The target was the medium/long-chain acyl-CoA thioesterase YigI from Burkholderiales.

Target sequence: MHAPDPDYKHVVERGFRDAAFLNDIGITLVDCGPGWCESTLRIGPRHLQHTGVIHAGVQSTLADHTAGGAAMTVTPADGVILTVEFKMQLLRAALGDNLWCRAQVLKPGKAFHVVESEVYAMKGGKKTLVSKLGGTMAVVPRNVP

Starting minibinder sequence: RRRRLSVGEIIRRAYISEFRKNGIDSYSADDYAMMVSFFASTGNYDAARFFYDAYLQKAREER

Folding the sequences together gives this model.
């Protein structure tokens, strides 16, 4: 897969670093490349719902932003990414020390990218797939009036 | 004054602006098909119809 912006890593990095909501949750970039992005979140008490498992909203935020990161790696320098829609599938109770997310662009496009994220709970070197996102990202120019 | 544009309106303006600049070659047939789905699902039937016509023309050119 091809990255049209040679500076895509800096763009993705800023997208994680400058997002106040991600910083409040504690989501950080691990790495990215053409058509993919990886992120992580250290699990703390504020991420848990009343049942003691990780809130679905936390998982959705992690999966959506990381998928946007993957989409940005295949977007021209003058384009920005907007989430159009996604579906989250919660597969297993999310318990562990941290979440790890890998997103991939399934189909790049000039107007839309089709994306997917997989979210894993990490404990003692073991990873368990706990949720999955499928979604669509729109590409729009930075200077739309 | 109008306070904000919806995400759908931002997207519509972007795609129409690009189409005005480069015509049918602005996007692929797949892009046009996805535009139809997006605009129909959000109730913008005029935009959906416009890009459906673009889709039909582009699909014929791609054989």
């Amino acid at each position: 897969m091809h990255a049209p912006d040679p500076d895509y890593k800096h763009v993705v990095e800023r997208g994680f670093r400058d997002a106040a909501f991600l910083n409040d949750i504690g989501i950080t970039l691990v790495d990215c490349g053409p058509g993919w992005c990886e992120s992580t979140l250290r699990i703390g008490p504020r991420h848990l719902q009343h049942t003691g498992v990780i809130h679905a909203g936390v998982q959705s935020t992690l999966a959506d932003h990381t998928a946007g990161g993957a989409a940005m790696t295949v977007t021209p320098a003058d384009g920005v990414i907007l989430t159009v829609e996604f579906k989250m599938q919660l597969l297993r109770a999310a318990l562990g020390d941290n979440l790890w997310c890998r997103a991939q662009v399934l189909k790049p496009g000039k107007a839309f990218h089709v994306v997917e994220s997989e979210v894993y709970a990490m404990k003692g070197g073991k990873k368990t797939l706990v949720s999955k996102l499928g979604g669509t990202m729109a590409v729009v120019p930075r200077n739309v009036p | 004054r109008r306070r904000r544009l919806s995400v759908g309106e931002i997207i519509r303006r972007a795609y129409i602006s690009e189409f005005r600049k480069n015509g049918i070659d602005s996007y692929s047939a797949d892009d046009y098909a996805m535009m139809v789905s997006f605009f129909a699902s959000t109730g913008n039937y005029d935009a959906a119809r416009f890009f459906y016509d673009a889709y039909l023309q582009k699909a014929r050119e791609e054989r």

Every structure and effect described here was predicted by computer, with nothing measured in a lab.

The first mutant, p.Glu18Asn + p.Met34Ala, was predicted to weaken binding greatly, so the starting design remained the current lead. In binder helix 1, Glu18 had formed a salt bridge with target Lys110, which the shorter, neutral asparagine could not replace. In helix 2, Met34 had lain against target Phe112 and Val114, whereas alanine reached only Phe112. Binder Ser26, Asp30 and Met35 also lost contacts. Both charge pairing and hydrophobic packing suffered, and their costs could not be separated.

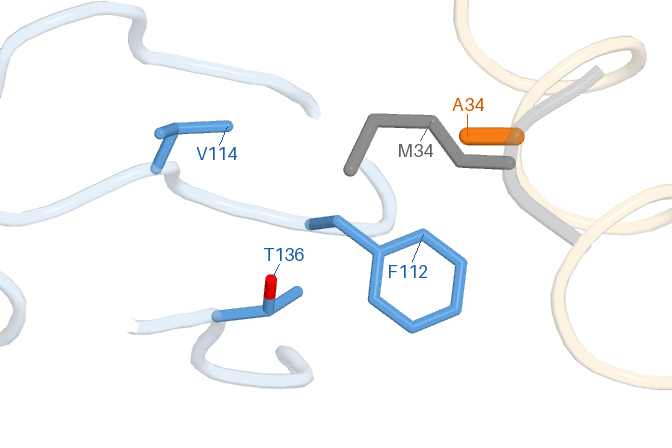
The p.Met34Ala site is shown with the old side chain in gray, the new one in orange, and target Phe112, Val114 and Thr136 in blue. These views use one predicted model apiece and draw its polar contacts as dashes; the text goes by what most predictions agree on, which may be fewer bonds.

With p.Tyr15Val + p.Ser26Phe, computed binding went down sharply. Tyr15 in binder helix 1 had hydrogen-bonded to the backbone of target Ala111 and Val139 while resting against Ala111 and Phe112. Binder loop residue Ser26 had made a backbone hydrogen bond to target Lys110. The mutant could not be placed reliably on the target. Valine's short reach or phenylalanine's bulk in the loop might have been responsible.

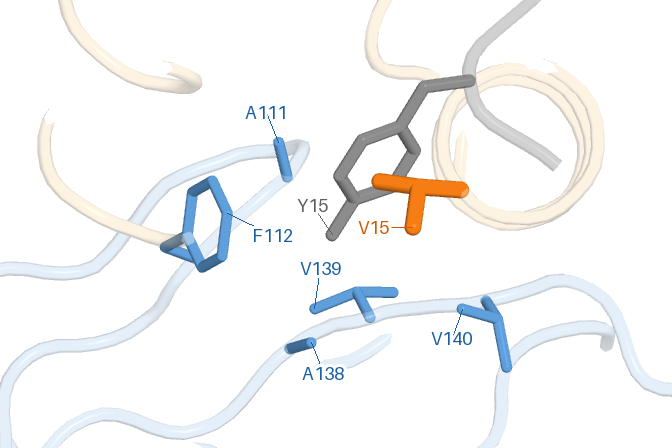
The p.Tyr15Val mutation is overlaid on the earlier pose, near target Ala111, Phe112 and Val139.

Predicted affinity was essentially unchanged by p.Tyr15Met, which was not carried forward. Methionine gave up the tyrosine's hydrogen bonds but still touched target Phe112, and binder Ile10 gained contacts with target Leu82 and Val140. Those hydrogen bonds therefore seemed dispensable when a long, flexible side chain and additional nonpolar packing could compensate.

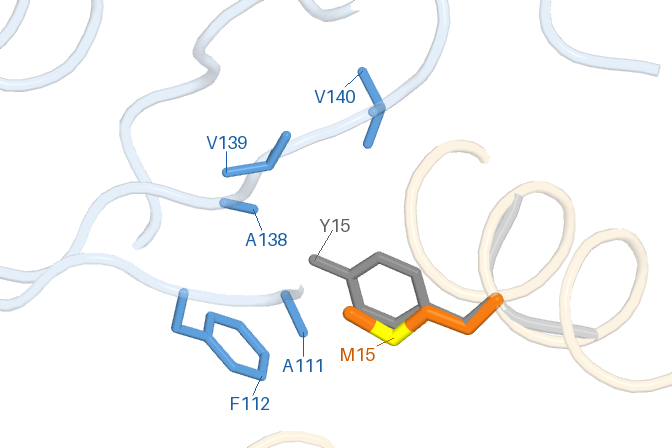
The p.Tyr15Met site appears beside target Ala111, Phe112 and Val139.

The combination p.Tyr27Met + p.Asp30Asn + p.Phe38Leu caused a large decrease in predicted affinity. In the current lead, loop residue Tyr27 leaned on target Lys110 and Ala111. From binder helix 2, Asp30 paired with target Lys107, and Phe38 covered target Val84 and Phe112. Two aromatic rings and a negative charge disappeared together, and no dependable bound structure emerged to show which mattered most.

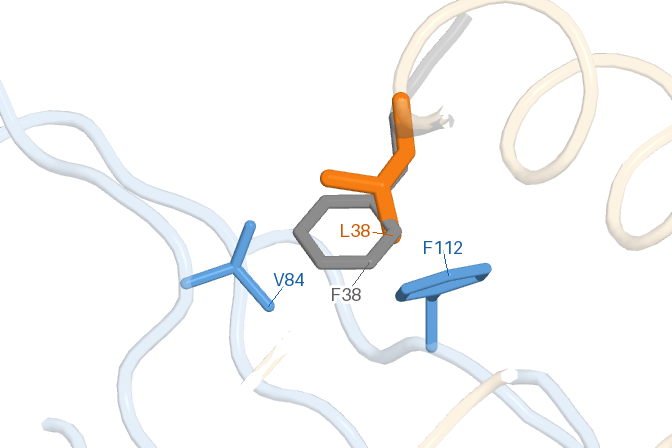
The p.Phe38Leu mutation is drawn with target Val84 and Phe112.

Computed binding went down for p.Leu5Tyr + p.Ser26Thr + p.Asp30Lys. Binder Thr26 kept the backbone hydrogen bond to target Lys110, and position 5, in the N-terminal loop, lost only a glancing contact with target Pro145. Binder Lys30, however, put a positive charge beside target Lys107, where there had been a salt bridge. Repulsion was a plausible cause, although the binder also lost the Glu18 bridge to target Lys110 and the Met34 contact with target Val114.

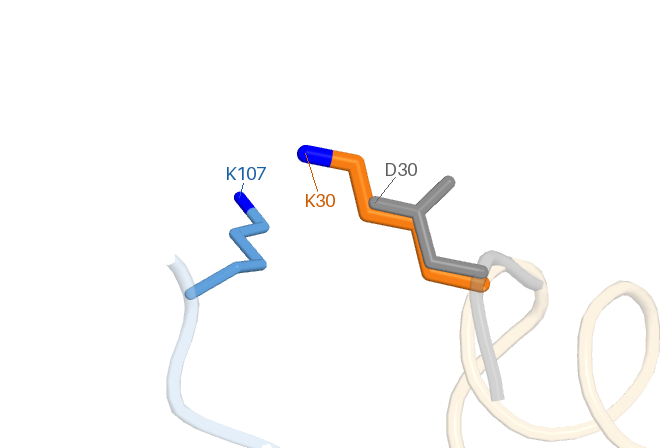
The p.Asp30Lys site is shown next to target Lys107.

The mutant p.Arg2Met + p.Arg4Gly was predicted to strengthen binding and became the current lead. Neither arginine in the binder's N-terminal loop had held a lasting contact with the target. Met2 now brushed target Val144, Gly4 stayed unengaged, and binder Ile10 gained packing against target Leu82. Shedding positive charge may have helped this end of the binder settle beside a nonpolar surface, though neither mutation could be credited alone.

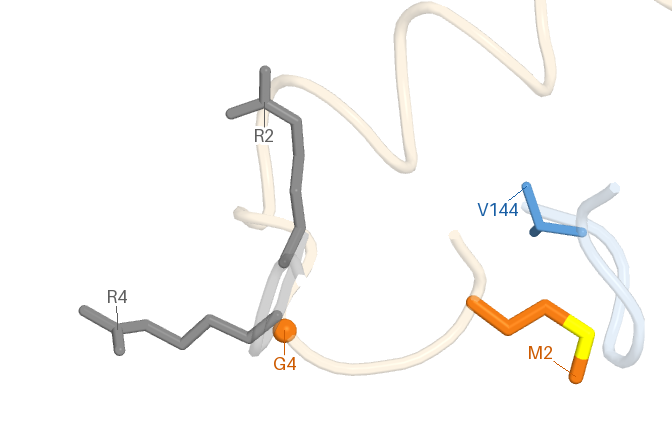
The p.Arg2Met + p.Arg4Gly mutations appear with target Val144, with the old binder overlaid on the new pose.

On its own, p.Tyr27Met sent computed binding steeply down. The binder's tyrosine had rested on target Lys110 and Ala111, and with methionine the placement of the whole binder became uncertain. A flexible chain apparently could not stand in for the flat ring against this target loop. The same mutation might have been enough to account for the earlier triple mutant that contained it.

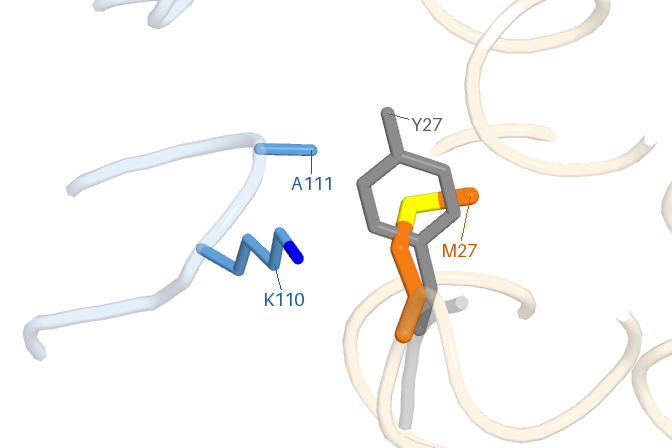
The p.Tyr27Met site is drawn beside target Lys110 and Ala111.

Predicted affinity decreased with p.Met2Asn + p.Met34Gly. Binder Asn2 lost the light touch on target Val144, while Gly34 no longer reached target Val114 and only grazed Phe112. Binder Ile10 also came away from target Leu82. Glycine offers no side chain for packing and tends to destabilize helices. Both mutants that shortened Met34 thus pointed to a need for reach there, although each carried another mutation.

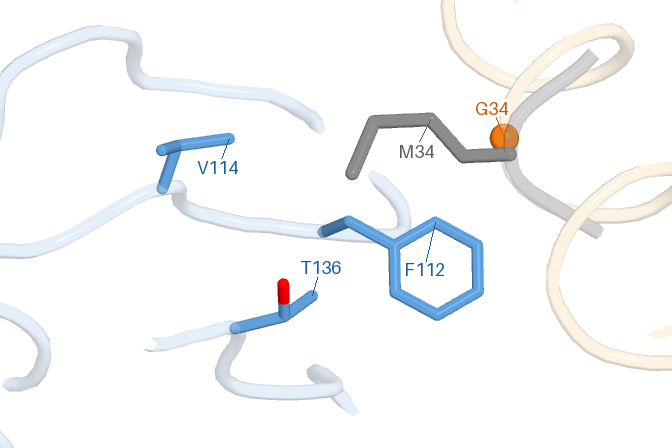
The p.Met34Gly mutation is shown with target Phe112, Val114 and Thr136.

Next, p.Glu18Asp + p.Met35Glu + p.Phe38Tyr was predicted to weaken binding severely. In the current lead, Glu18 bridged to target Lys110, Met35 in helix 2 touched target Phe112, and Phe38 touched target Val84. The mutant's bound arrangement was too uncertain to interpret. Aspartate may have been too short for the salt bridge, while the new carboxylate at 35 and hydroxyl at 38 may have suited their nonpolar partners poorly.

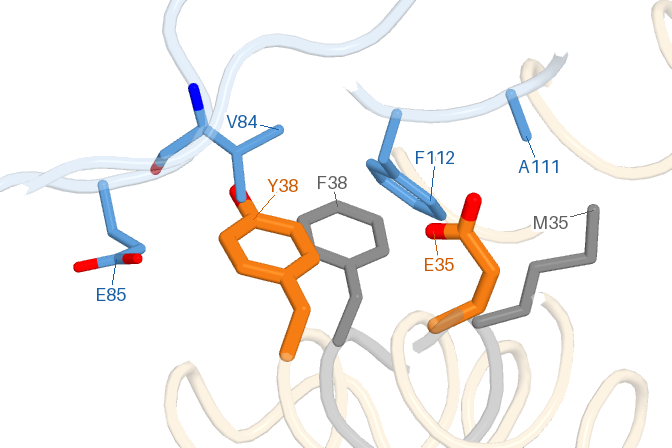
The p.Met35Glu + p.Phe38Tyr mutations are overlaid on the earlier pose, with target Val84, Glu85, Ala111 and Phe112.

For p.Tyr27Met + p.Met35Arg, computed binding again went far down. The mutant removed the binder ring that had met target Lys110 and Ala111, introduced a long, charged side chain where methionine had met target Phe112, and gave no trustworthy complex. Since p.Tyr27Met alone had been so damaging, little could be concluded about the arginine.

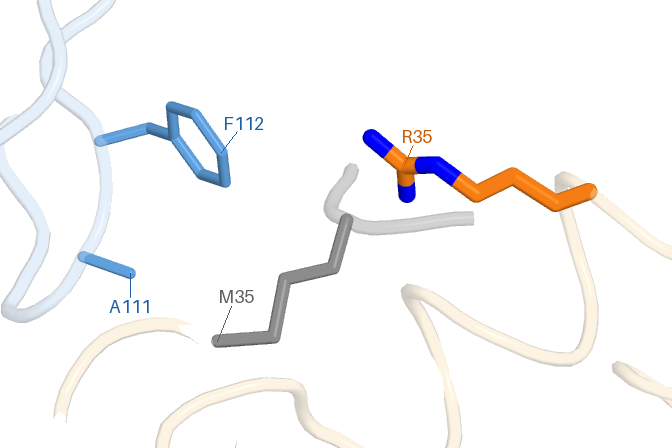
The p.Met35Arg mutation is superimposed on the earlier pose, near target Ala111 and Phe112.

A large decrease in predicted affinity followed p.Ile10Leu + p.Arg13Phe, both in binder helix 1. Ile10 had contacted target Leu82 and Val144, but leucine kept only Val144. Phe13 lay more fully against target Val144 and Pro145 than arginine had. Isoleucine's branching or arginine's polar tip may have mattered, but these modest contact changes did not explain the size of the loss.

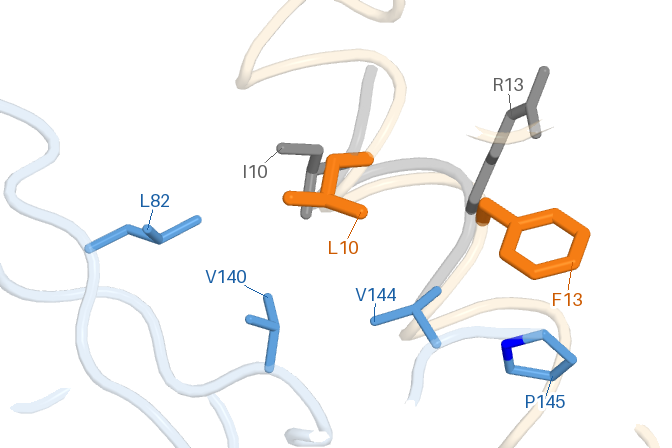
The p.Ile10Leu + p.Arg13Phe sites appear with target Leu82, Val140, Val144 and Pro145.

The pair p.Tyr15Ile + p.Tyr27Asp was predicted to weaken binding greatly. Both binder tyrosines had pressed against target Ala111 and its neighbors, and without them no reliable binding position was found. Aspartate offered little of the broad surface of Tyr27. Isoleucine, like valine, branches close to the backbone and may have fitted position 15 less well than methionine, although neither branched residue was tested alone.

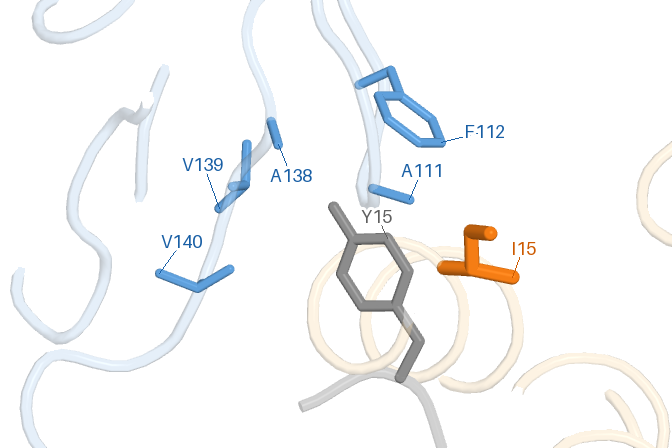
The p.Tyr15Ile mutation is overlaid on the earlier pose, beside target Ala111, Phe112 and Val139.

Computed binding went down heavily with p.Ile11Leu + p.Ser17His + p.Ser26Pro. In binder helix 1, Ile11 had sat against target Ala138 and Ser17 against target Pro145, while binder Ser26 had supplied the backbone hydrogen bond to target Lys110. Proline restricts the backbone and lacks an amide hydrogen, so it might have distorted the loop. The mutant could not be positioned with confidence, however, and either helix mutation could also have spoiled the fit.

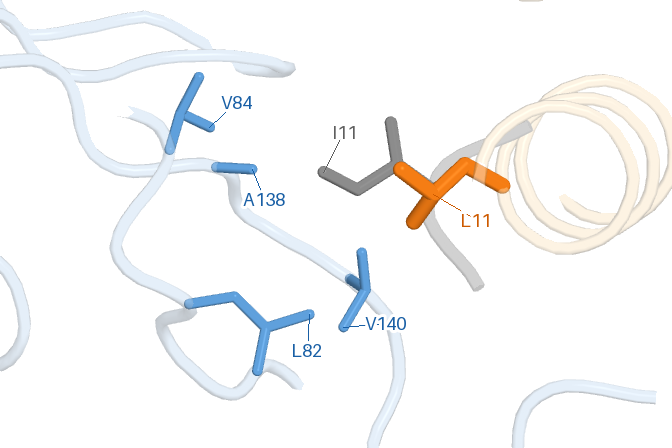
The p.Ile11Leu mutation is placed on the earlier pose, among target Leu82, Val84, Ala138 and Val140.

With p.Tyr27Trp, predicted affinity decreased sharply. Tryptophan kept an aromatic side chain at the binder position that had faced target Lys110 and Ala111, yet no convincing complex was obtained. Taken with the methionine result, this suggested that the site depended on tyrosine's particular size, shape or hydroxyl, and that being hydrophobic or aromatic was insufficient.

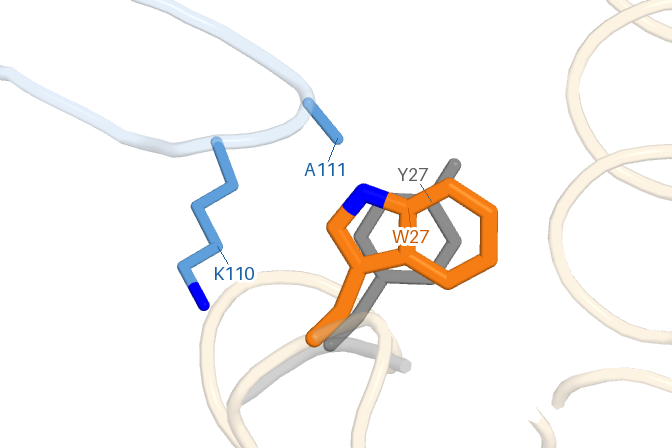
The p.Tyr27Trp site is shown with target Lys110 and Ala111.

The mutant p.Met2Ile + p.Arg13Lys + p.Asp30Gly drove computed binding far down. Binder Ile2 and Lys13 both lost faint contacts with target Val144, though Lys13 still skimmed target Pro145. Binder Gly30 lost both the packing and the salt bridge with target Lys107. That was the most conspicuous change and agreed with the other replacements of Asp30, but all of those had also come with additional mutations.

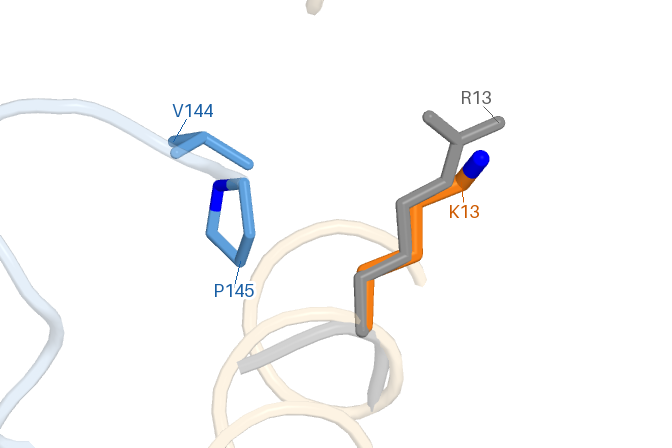
The p.Arg13Lys mutation is drawn near target Val144 and Pro145.

The single mutation p.Asp31Tyr was predicted to weaken binding drastically. Asp31, in binder helix 2, had tucked against target Ala111 and hydrogen-bonded to its backbone. A compact carboxylate is well suited to accepting hydrogen bonds from backbone amides. Tyrosine probably lost that interaction and crowded the target loop, although the mutant's position was too uncertain to confirm this.

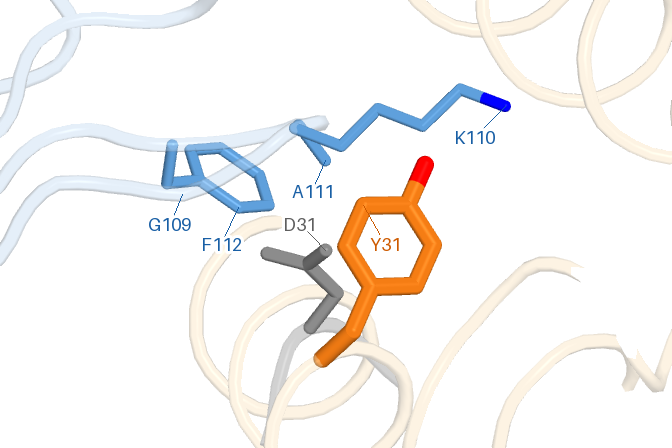
The p.Asp31Tyr mutation is overlaid on the earlier pose, with target Gly109, Lys110, Ala111 and Phe112.

Computed binding went up with p.Met35Ala, and this mutant became the current lead. Binder Ala35 still touched target Phe112, and binder Asp31, one helical turn away, gained a hydrogen bond to the backbone of that same residue. The smaller side chain may have let helix 2 seat more snugly while preserving a nonpolar contact. Alanine's strong preference for helices also suited the position.

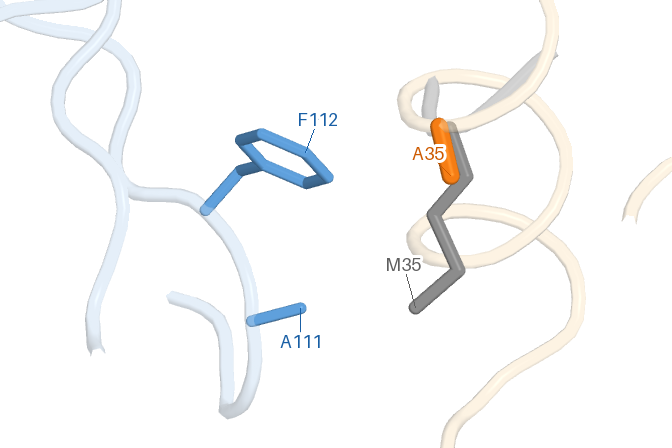
The p.Met35Ala site appears beside target Ala111 and Phe112.

Predicted affinity increased with p.Arg1Ser + p.Ala14Ser + p.Thr42Val, and all three mutations passed into the current lead. Binder Ser1 lightly touched target Arg142 as well as Asn143 and Val144, which the arginine had already grazed. In helix 1, Ser14 kept alanine's contacts with target Val140 and Pro141, while position 42 in helix 2 still had no persistent target contact. Binder Arg13 gained a hydrogen bond to the backbone of target Pro145. That bond, or reduced repulsion near target Arg142, may have helped, but no single mutation was isolated as the cause.

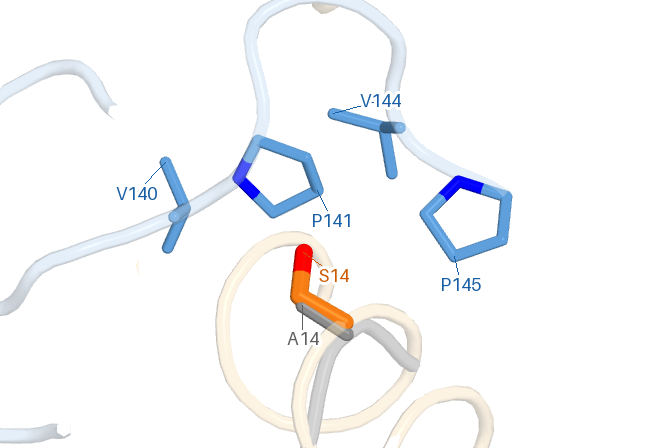
The p.Ala14Ser mutation is shown with target Val140, Pro141, Val144 and Pro145.

After p.Glu61Lys, computed binding stayed about level, and the current lead was retained. Neither glutamate nor lysine at this position in binder helix 3 engaged the target, which probably explained why reversing the charge mattered so little.

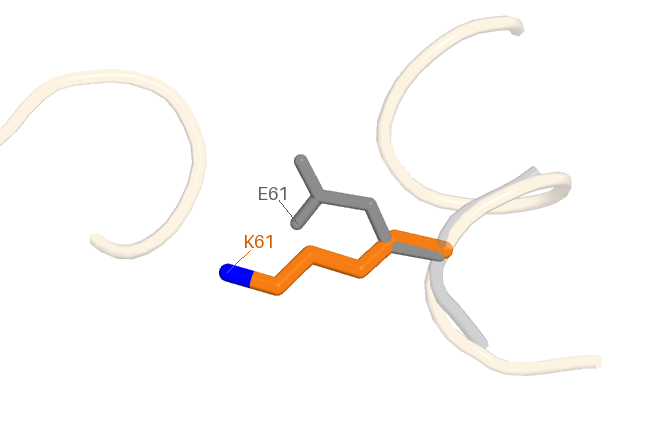
The p.Glu61Lys site is shown with no target residue near enough to be drawn.

The best design overall carried p.Arg1Ser + p.Arg2Met + p.Arg4Gly + p.Ala14Ser + p.Met35Ala + p.Thr42Val. Its predicted binding was far stronger than that of the starting design, and its interface was modelled with confidence.

Final minibinder sequence: SMRGLSVGEIIRRSYISEFRKNGIDSYSADDYAMAVSFFASVGNYDAARFFYDAYLQKAREER

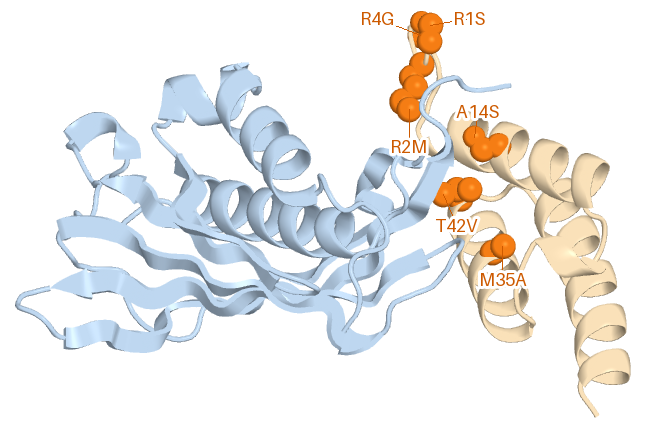
The whole final complex is shown with the target in pale blue, the binder in pale orange, and side chains that differ from the start as orange spheres.

Taken together, the predictions favored a binder that closely gripped target Lys110, Ala111 and Phe112. The clearest evidence came from single mutations, which supported tyrosine at binder position 27, a compact aspartate at 31 to bond with the target backbone, and a small alanine at 35. Position 15 accepted either tyrosine or methionine. Less directly, combined mutations supported acidic Glu18 and Asp30 opposite target Lys110 and Lys107, respectively, a long nonpolar Met34 over target Phe112 and Val114, and a residue such as serine at 26 that preserved the backbone hydrogen bond.

Around this center, the favored binder covered the target's nonpolar strands, with Ile10 on target Leu82 and Val140, Ile11 on target Ala138, and Phe38 on target Val84. It met the target's C-terminal stretch with Met2, Leu5, Arg13 and small residues at 14 and 17, and it carried fewer N-terminal arginines. The predictions argued against methionine or tryptophan at binder position 27 and a bulky ring at 31. More tentatively, they disfavored short side chains at 34, beta-branched ones at 15, charged ones at 35, and the loss or reversal of the negative charges facing the target's lysines.